# A nanobody against an acyl carrier protein

The target was an acyl carrier protein from Actinomycetes, or possibly one domain of it: MQHTVLDPVRTRMDEIAAIAADLFCVTTEEIFAAESFVDDTDADSLLAIELLSRLEKRYGVTIPETSLIRIVNLRETYAVVAESAGW

The starting nanobody was: QVQLVESGGGLVQPGRSLRLSCAASGYTISNTYLAWYRQAPGKQRELVASITIRGYTDYADSVKGRFTISRDNGKNTVYLQMNSLKPEDTAVYYCNVNYLKYWGQGTQVTVSS

Backbone model:
Amino acid sequence: MQHTVLDPVRTRMDEIAAIAADLFCVTTEEIFAAESFVDDTDADSLLAIELLSRLEKRYGVTIPETSLIRIVNLRETYAVVAESAGW
Amino acid sequence: QVQLVESGGGLVQPGRSLRLSCAASGYTISNTYLAWYRQAPGKQRELVASITIRGYTDYADSVKGRFTISRDNGKNTVYLQMNSLKPEDTAVYYCNVNYLKYWGQGTQVTVSS
């Protein structure tokens, strides 16, 4: 740990939420509140695939395509990234 | 109707120990992210200790070797054992469950000579 980060989970969630908010054309507050992206935003499976791709590039990880079913809300998406990133 | 209730805080002298408890109701803690945060007056809330969904523990550098996070799934409770307390540890300590979603009300820890 080279940089003092007071809350790395919050920092990472904010980053992921910003990417998702941009893709889904909603606010980050709406991303945090969504229980289901499909039900609570206009996101669809193509946007979920694009979200996954952007997260792979942002964090330098490879996320199994079988994890796409889990890209359903912010916290599940965080967990998917964390499994590959070692968080 | 998820509730997290912290207890075990108090006023102690430097070098002493405290054990914080966070009892959860309305949510089962066995397979989720668990964390303790703290916030001193005028400072940002900071992560102190966590248990990842895979069961690994992690700690802020300032508490490594002194604090231990643990859980008791049977009591649905997460703990923070705080040894060798320093004045710098003075803060309100908050239990957090499920990646910043559920928070307790906080318990005050004051370390003063």

The target site comprised Pro8, Val9, Arg10, Met13, Arg75, Tyr78 and Ala79 in helices, with Leu6, Asp7, Glu35, Gly86 and Trp87 in loops. The nanobody, numbered sequentially, set CDR3 against the helices, Tyr33 of CDR1 against Val9, and its framework against Leu6, Asp7 and Pro8.

All structures and effects here came from computational prediction, and none was measured. Each variant was built on the best design so far, the incumbent, and compared with it.

## CDR3 and the target's Arg75

Tyr99 to Trp was predicted to bind worse. The tyrosine had packed against the target's Met13, Arg75 and Tyr78, with a backbone hydrogen bond to Arg75. The variant could not be placed reliably, so perhaps the larger ring fitted poorly in this setting.

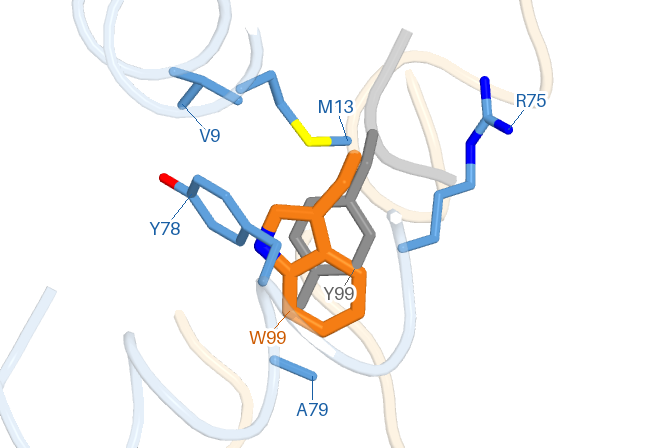
Tyr99 to Trp near Met13, Arg75 and Tyr78, with the old side chain gray, the new one orange and target residues blue. Throughout, dashed lines are the polar contacts of just the one model drawn; some don't hold up in repeat predictions, and the text doesn't count them.

With Asn98 to Ala, predicted affinity fell. Asn98 had a backbone hydrogen bond to the target's Arg75, and the variant had no dependable pose. Alanine keeps the backbone atoms, so the asparagine side chain may have helped shape the loop.

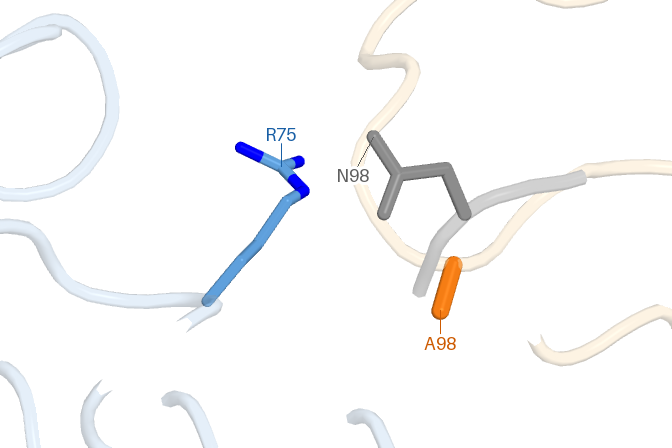
Asn98 to Ala beside Arg75, overlaid on the earlier pose.

## CDR2 and the target's C-terminal end

Thr52 to Lys was expected to hurt. Threonine only grazed the target's Trp87, and with lysine the binding position became uncertain. A long, charged side chain may have been hard to accommodate there.

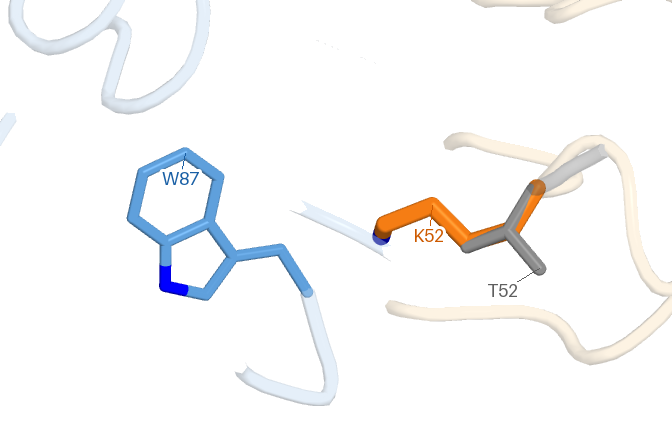
Thr52 to Lys beside Trp87, overlaid on the earlier pose.

Arg54 to Val together with Lys101 to Asp made a poorer predicted binder. Arg54 had brushed the target's Glu83, while Lys101, in CDR3, had rested on Arg75. The pair removed two positive charges and added a negative one, but no convincing complex emerged, and neither mutation could be singled out.

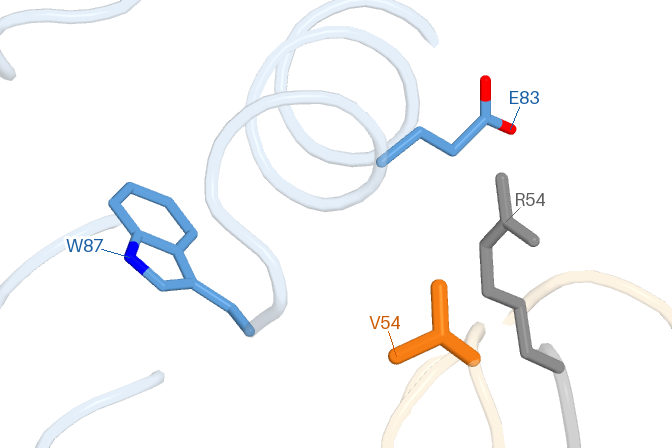
Arg54 to Val near Glu83 and Trp87.

## CDR3 and the patch around the target's Met13

Leu100 to Val lowered predicted affinity. Leucine had lain across the target's Val9, Arg10 and Met13. Valine is also hydrophobic but shorter, so it may have failed to reach them, although its placement was too uncertain to tell.

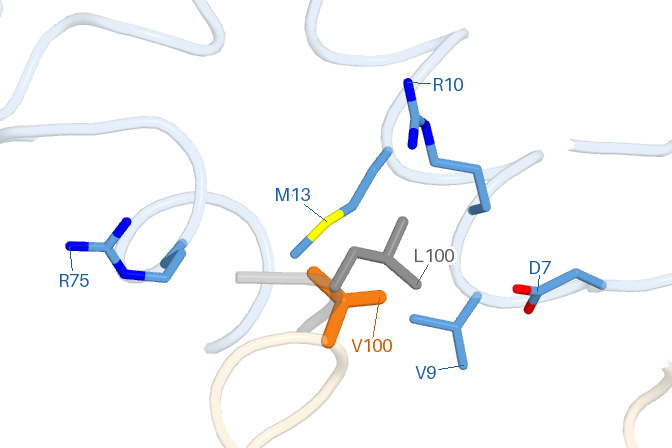
Leu100 to Val near Val9, Arg10 and Met13.

Tyr33 to Ala with Leu100 to Thr was predicted to be damaging. Both original residues had touched the target's Val9, and both replacements were smaller. No reliable pose was found, plausibly because too little nonpolar surface remained, though either mutation could have been responsible.

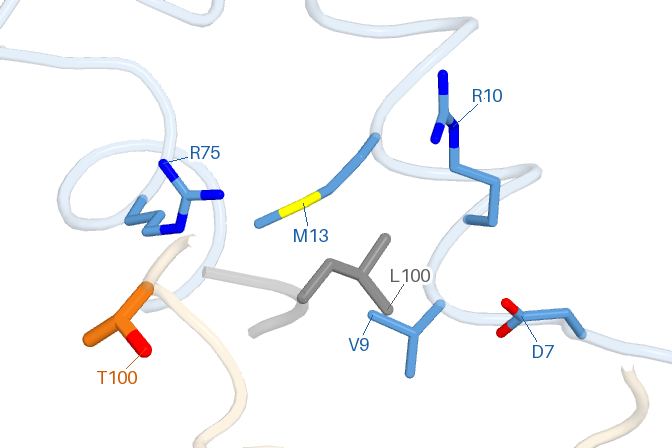
Leu100 to Thr near Val9, Arg10 and Met13, overlaid on the earlier pose.

For Tyr99 to Thr, the prediction was weaker binding. Threonine has no ring to spread over the target's Met13, Arg75 and Tyr78, which may be why the variant had no well-defined position.

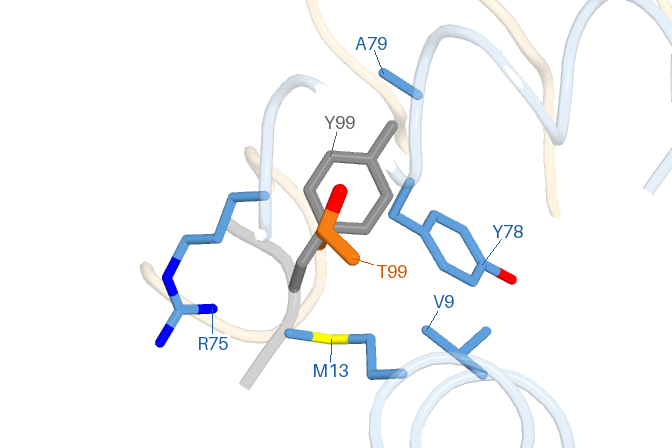
Tyr99 to Thr near Met13, Arg75 and Tyr78.

Leu100 to Phe raised predicted affinity, and this variant became the incumbent. Phenylalanine touched the same target residues, Val9, Arg10 and Met13, and its broad face probably covered them more fully.

The nanobody also shifted. Its Gln44 and Glu46 left the target's Leu6, and its Leu47 lost a backbone hydrogen bond to that residue. In exchange, Leu47 packed against Asp7 and Tyr99 reached Val9.

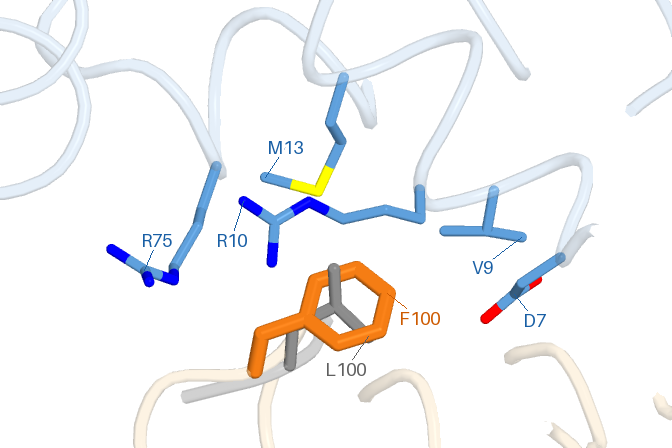
Leu100 to Phe near Val9, Arg10 and Met13.

## CDR2 and CDR3 across the site

Tyr56 to His plus Tyr99 to Asn was predicted to bind far worse. Tyr56, in CDR2, had rested on the target's Trp87, and Tyr99 on Val9, Met13, Arg75 and Tyr78. Both replacements were smaller and more polar, and the complex could no longer be modelled with confidence. Their separate effects were unknown.

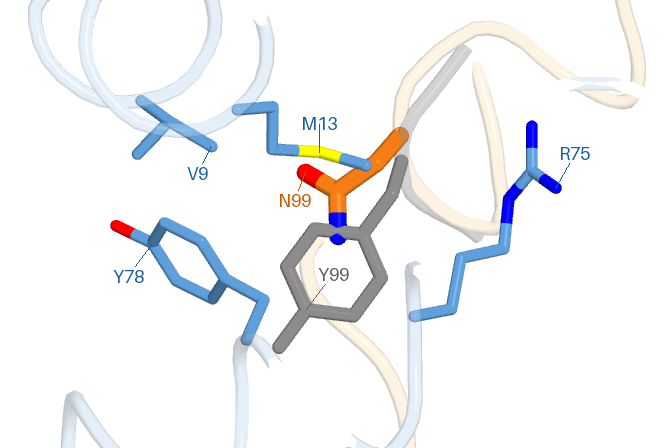
Tyr99 to Asn near Val9, Met13, Arg75 and Tyr78, overlaid on the earlier pose.

Arg54 to Ala was expected to help, and it was carried forward. Arginine had only skimmed the target's Ala82, Glu83 and Trp87, and alanine made no consistent contact. The contacts did not explain the gain, though a long, flexible side chain may cost more than such light touches repay.

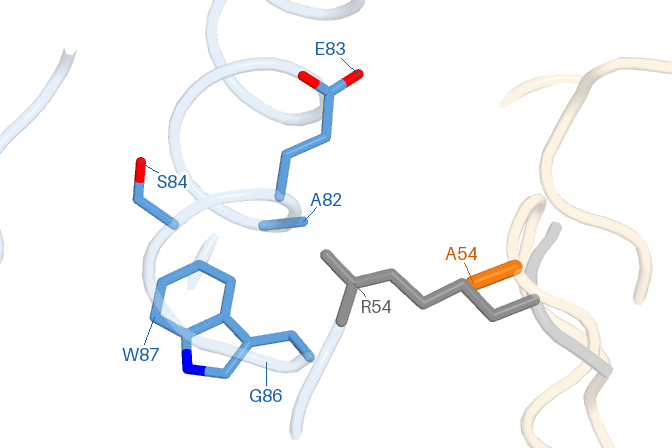
Arg54 to Ala near Ala82, Glu83 and Trp87.

Thr52 to Ser with Tyr99 to Phe gave a better predicted binder, and both mutations were kept. Serine still grazed the target's Trp87. Phenylalanine retained all the tyrosine's contacts, including the backbone hydrogen bond to Arg75, suggesting that the hydroxyl was dispensable. The nanobody's Ile53 also came to rest on the target's Ala79. Neither mutation could claim the gain alone.

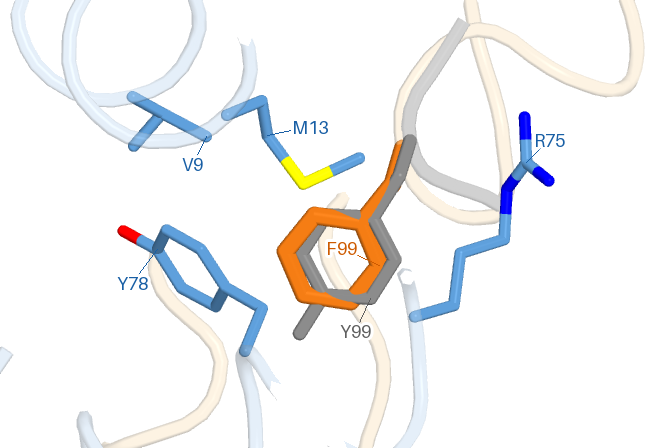
Tyr99 to Phe near Val9, Met13, Arg75 and Tyr78.

Ile53 to Val combined with Phe99 to Trp was predicted to be advantageous, and the pair entered the incumbent. Valine gave up the contact with the target's Ala79. Tryptophan lost Val9 but held Met13, Arg75, Tyr78 and the backbone hydrogen bond, so the contacts offered no clear reason for the improvement.

Recall that tryptophan here had been predicted to hurt the starting design. It now sat beside Phe100, with an altered CDR2 and a shifted pose, so its value probably depended on its surroundings.

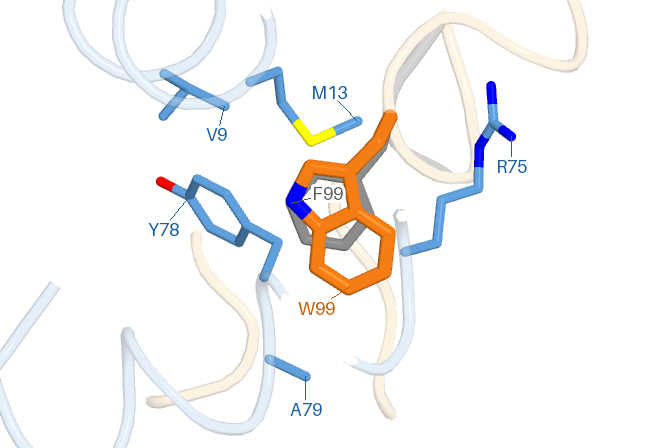
Phe99 to Trp near Met13, Arg75 and Tyr78.

## CDR1 and CDR3 at the helices

With Tyr33 to Phe and Phe100 to Arg, predicted affinity fell sharply. Tyr33 had touched the target's Val9, and Phe100 had covered Val9, Arg10 and Met13. The variant yielded no trustworthy pose. A positive charge on a largely nonpolar patch beside Arg10 was a plausible cause, but the loss of Tyr33's hydroxyl could also have mattered.

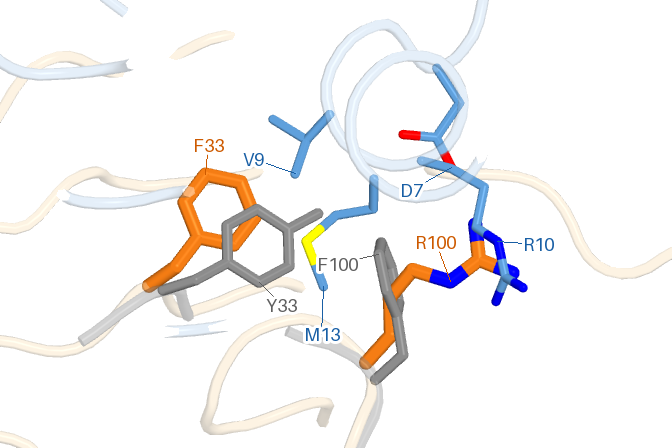
Phe100 to Arg and Tyr33 to Phe near Val9, Arg10 and Met13, overlaid on the earlier pose.

Asn98 to Asp was predicted to be severely damaging. The backbone hydrogen bond to the target's Arg75 could no longer be confirmed, as the pose was unreliable. One might expect an acid to suit a nearby arginine, yet aspartate, like alanine, lacks the side-chain amide, which may have supported the loop's conformation.

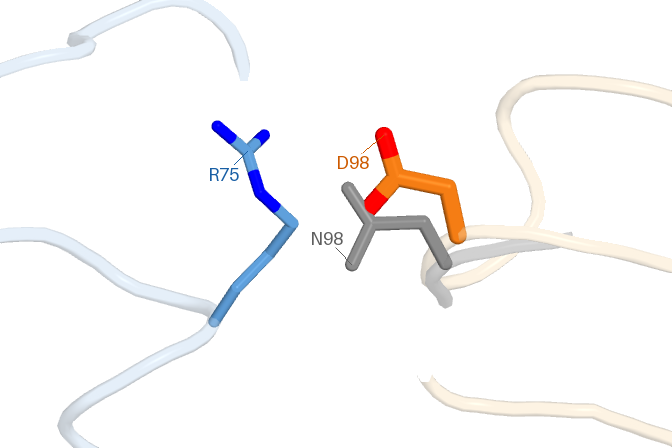
Asn98 to Asp beside Arg75.

## The surfaces around the target's Trp87 and Tyr78

Tyr56 to Leu with Trp99 to Gln made a far poorer predicted binder. Tyr56 had lain against the target's Gly86 and Trp87, and Trp99 against Met13, Arg75 and Tyr78. Removing both rings left no credible placement, consistent with a need for aromatic packing at one or both positions.

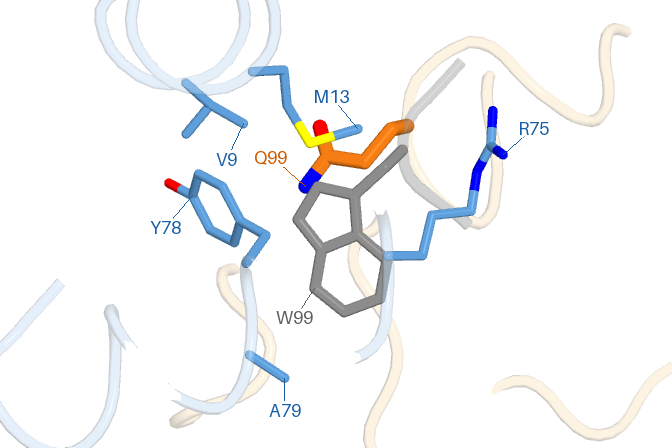
Trp99 to Gln near Met13, Arg75 and Tyr78, overlaid on the earlier pose.

Tyr56 to Phe alone was predicted to bind worse. The ring still packed against the target's Gly86 and Trp87. Because only the hydroxyl was removed, that group presumably contributed something, although the contacts did not show what.

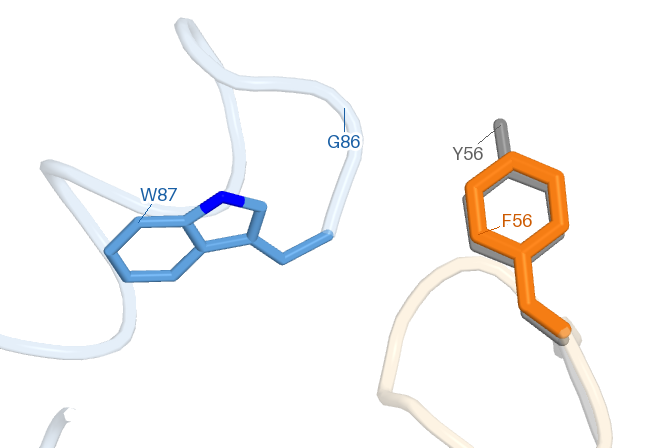
Tyr56 to Phe beside Gly86 and Trp87.

Asp58 to Leu with Trp99 to Tyr was expected to hurt greatly. Leucine packed against the target's Pro8, which aspartate had only brushed. Tyrosine kept the tryptophan's contacts and added Val9. The loss could not be explained from these contacts or assigned to one mutation, but touching more of the target was evidently no guarantee of a better prediction.

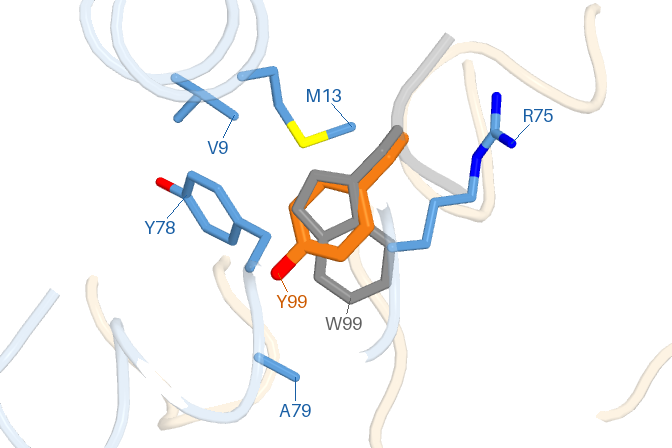
Trp99 to Tyr near Val9, Met13, Arg75 and Tyr78.

## What this target wants from a binder

The best design carried Thr52 to Ser, Ile53 to Val, Arg54 to Ala, Tyr99 to Trp and Leu100 to Phe. It had a confidently modelled interface and was predicted to bind far better than the start: QVQLVESGGGLVQPGRSLRLSCAASGYTISNTYLAWYRQAPGKQRELVASISVAGYTDYADSVKGRFTISRDNGKNTVYLQMNSLKPEDTAVYYCNVNWFKYWGQGTQVTVSS

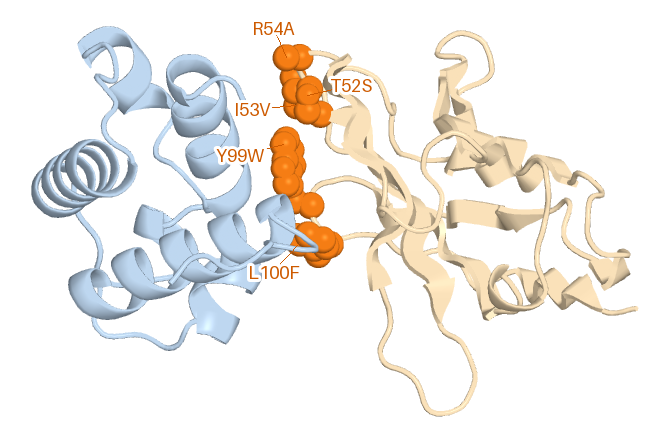
The final complex, with the target pale blue, the nanobody pale orange and side chains differing from the start as orange spheres.

The predictions favored two adjacent aromatic residues in CDR3. Phenylalanine at 100 covered the target's Val9, Arg10 and Met13, while a ring at 99 covered Met13, Arg75 and Tyr78, with tryptophan succeeding only in the remodelled setting. Asparagine was preferred at 98, and both 98 and 99 made backbone hydrogen bonds to Arg75.

Around this core, the predictions favored tyrosine at 56 against the target's Gly86 and Trp87, and alanine over arginine at 54. Small residues at 52 and 53 were accepted alongside other mutations. The nanobody also kept Tyr33 on Val9, Tyr37 hydrogen-bonded to Asp7, Leu47 against Asp7, and Lys101 in a salt bridge with Glu35, though none was tested alone.

The predictions argued against small or strongly polar side chains at 99 and 100, alanine or aspartate at 98, lysine at 52, and removing the hydroxyl at 56.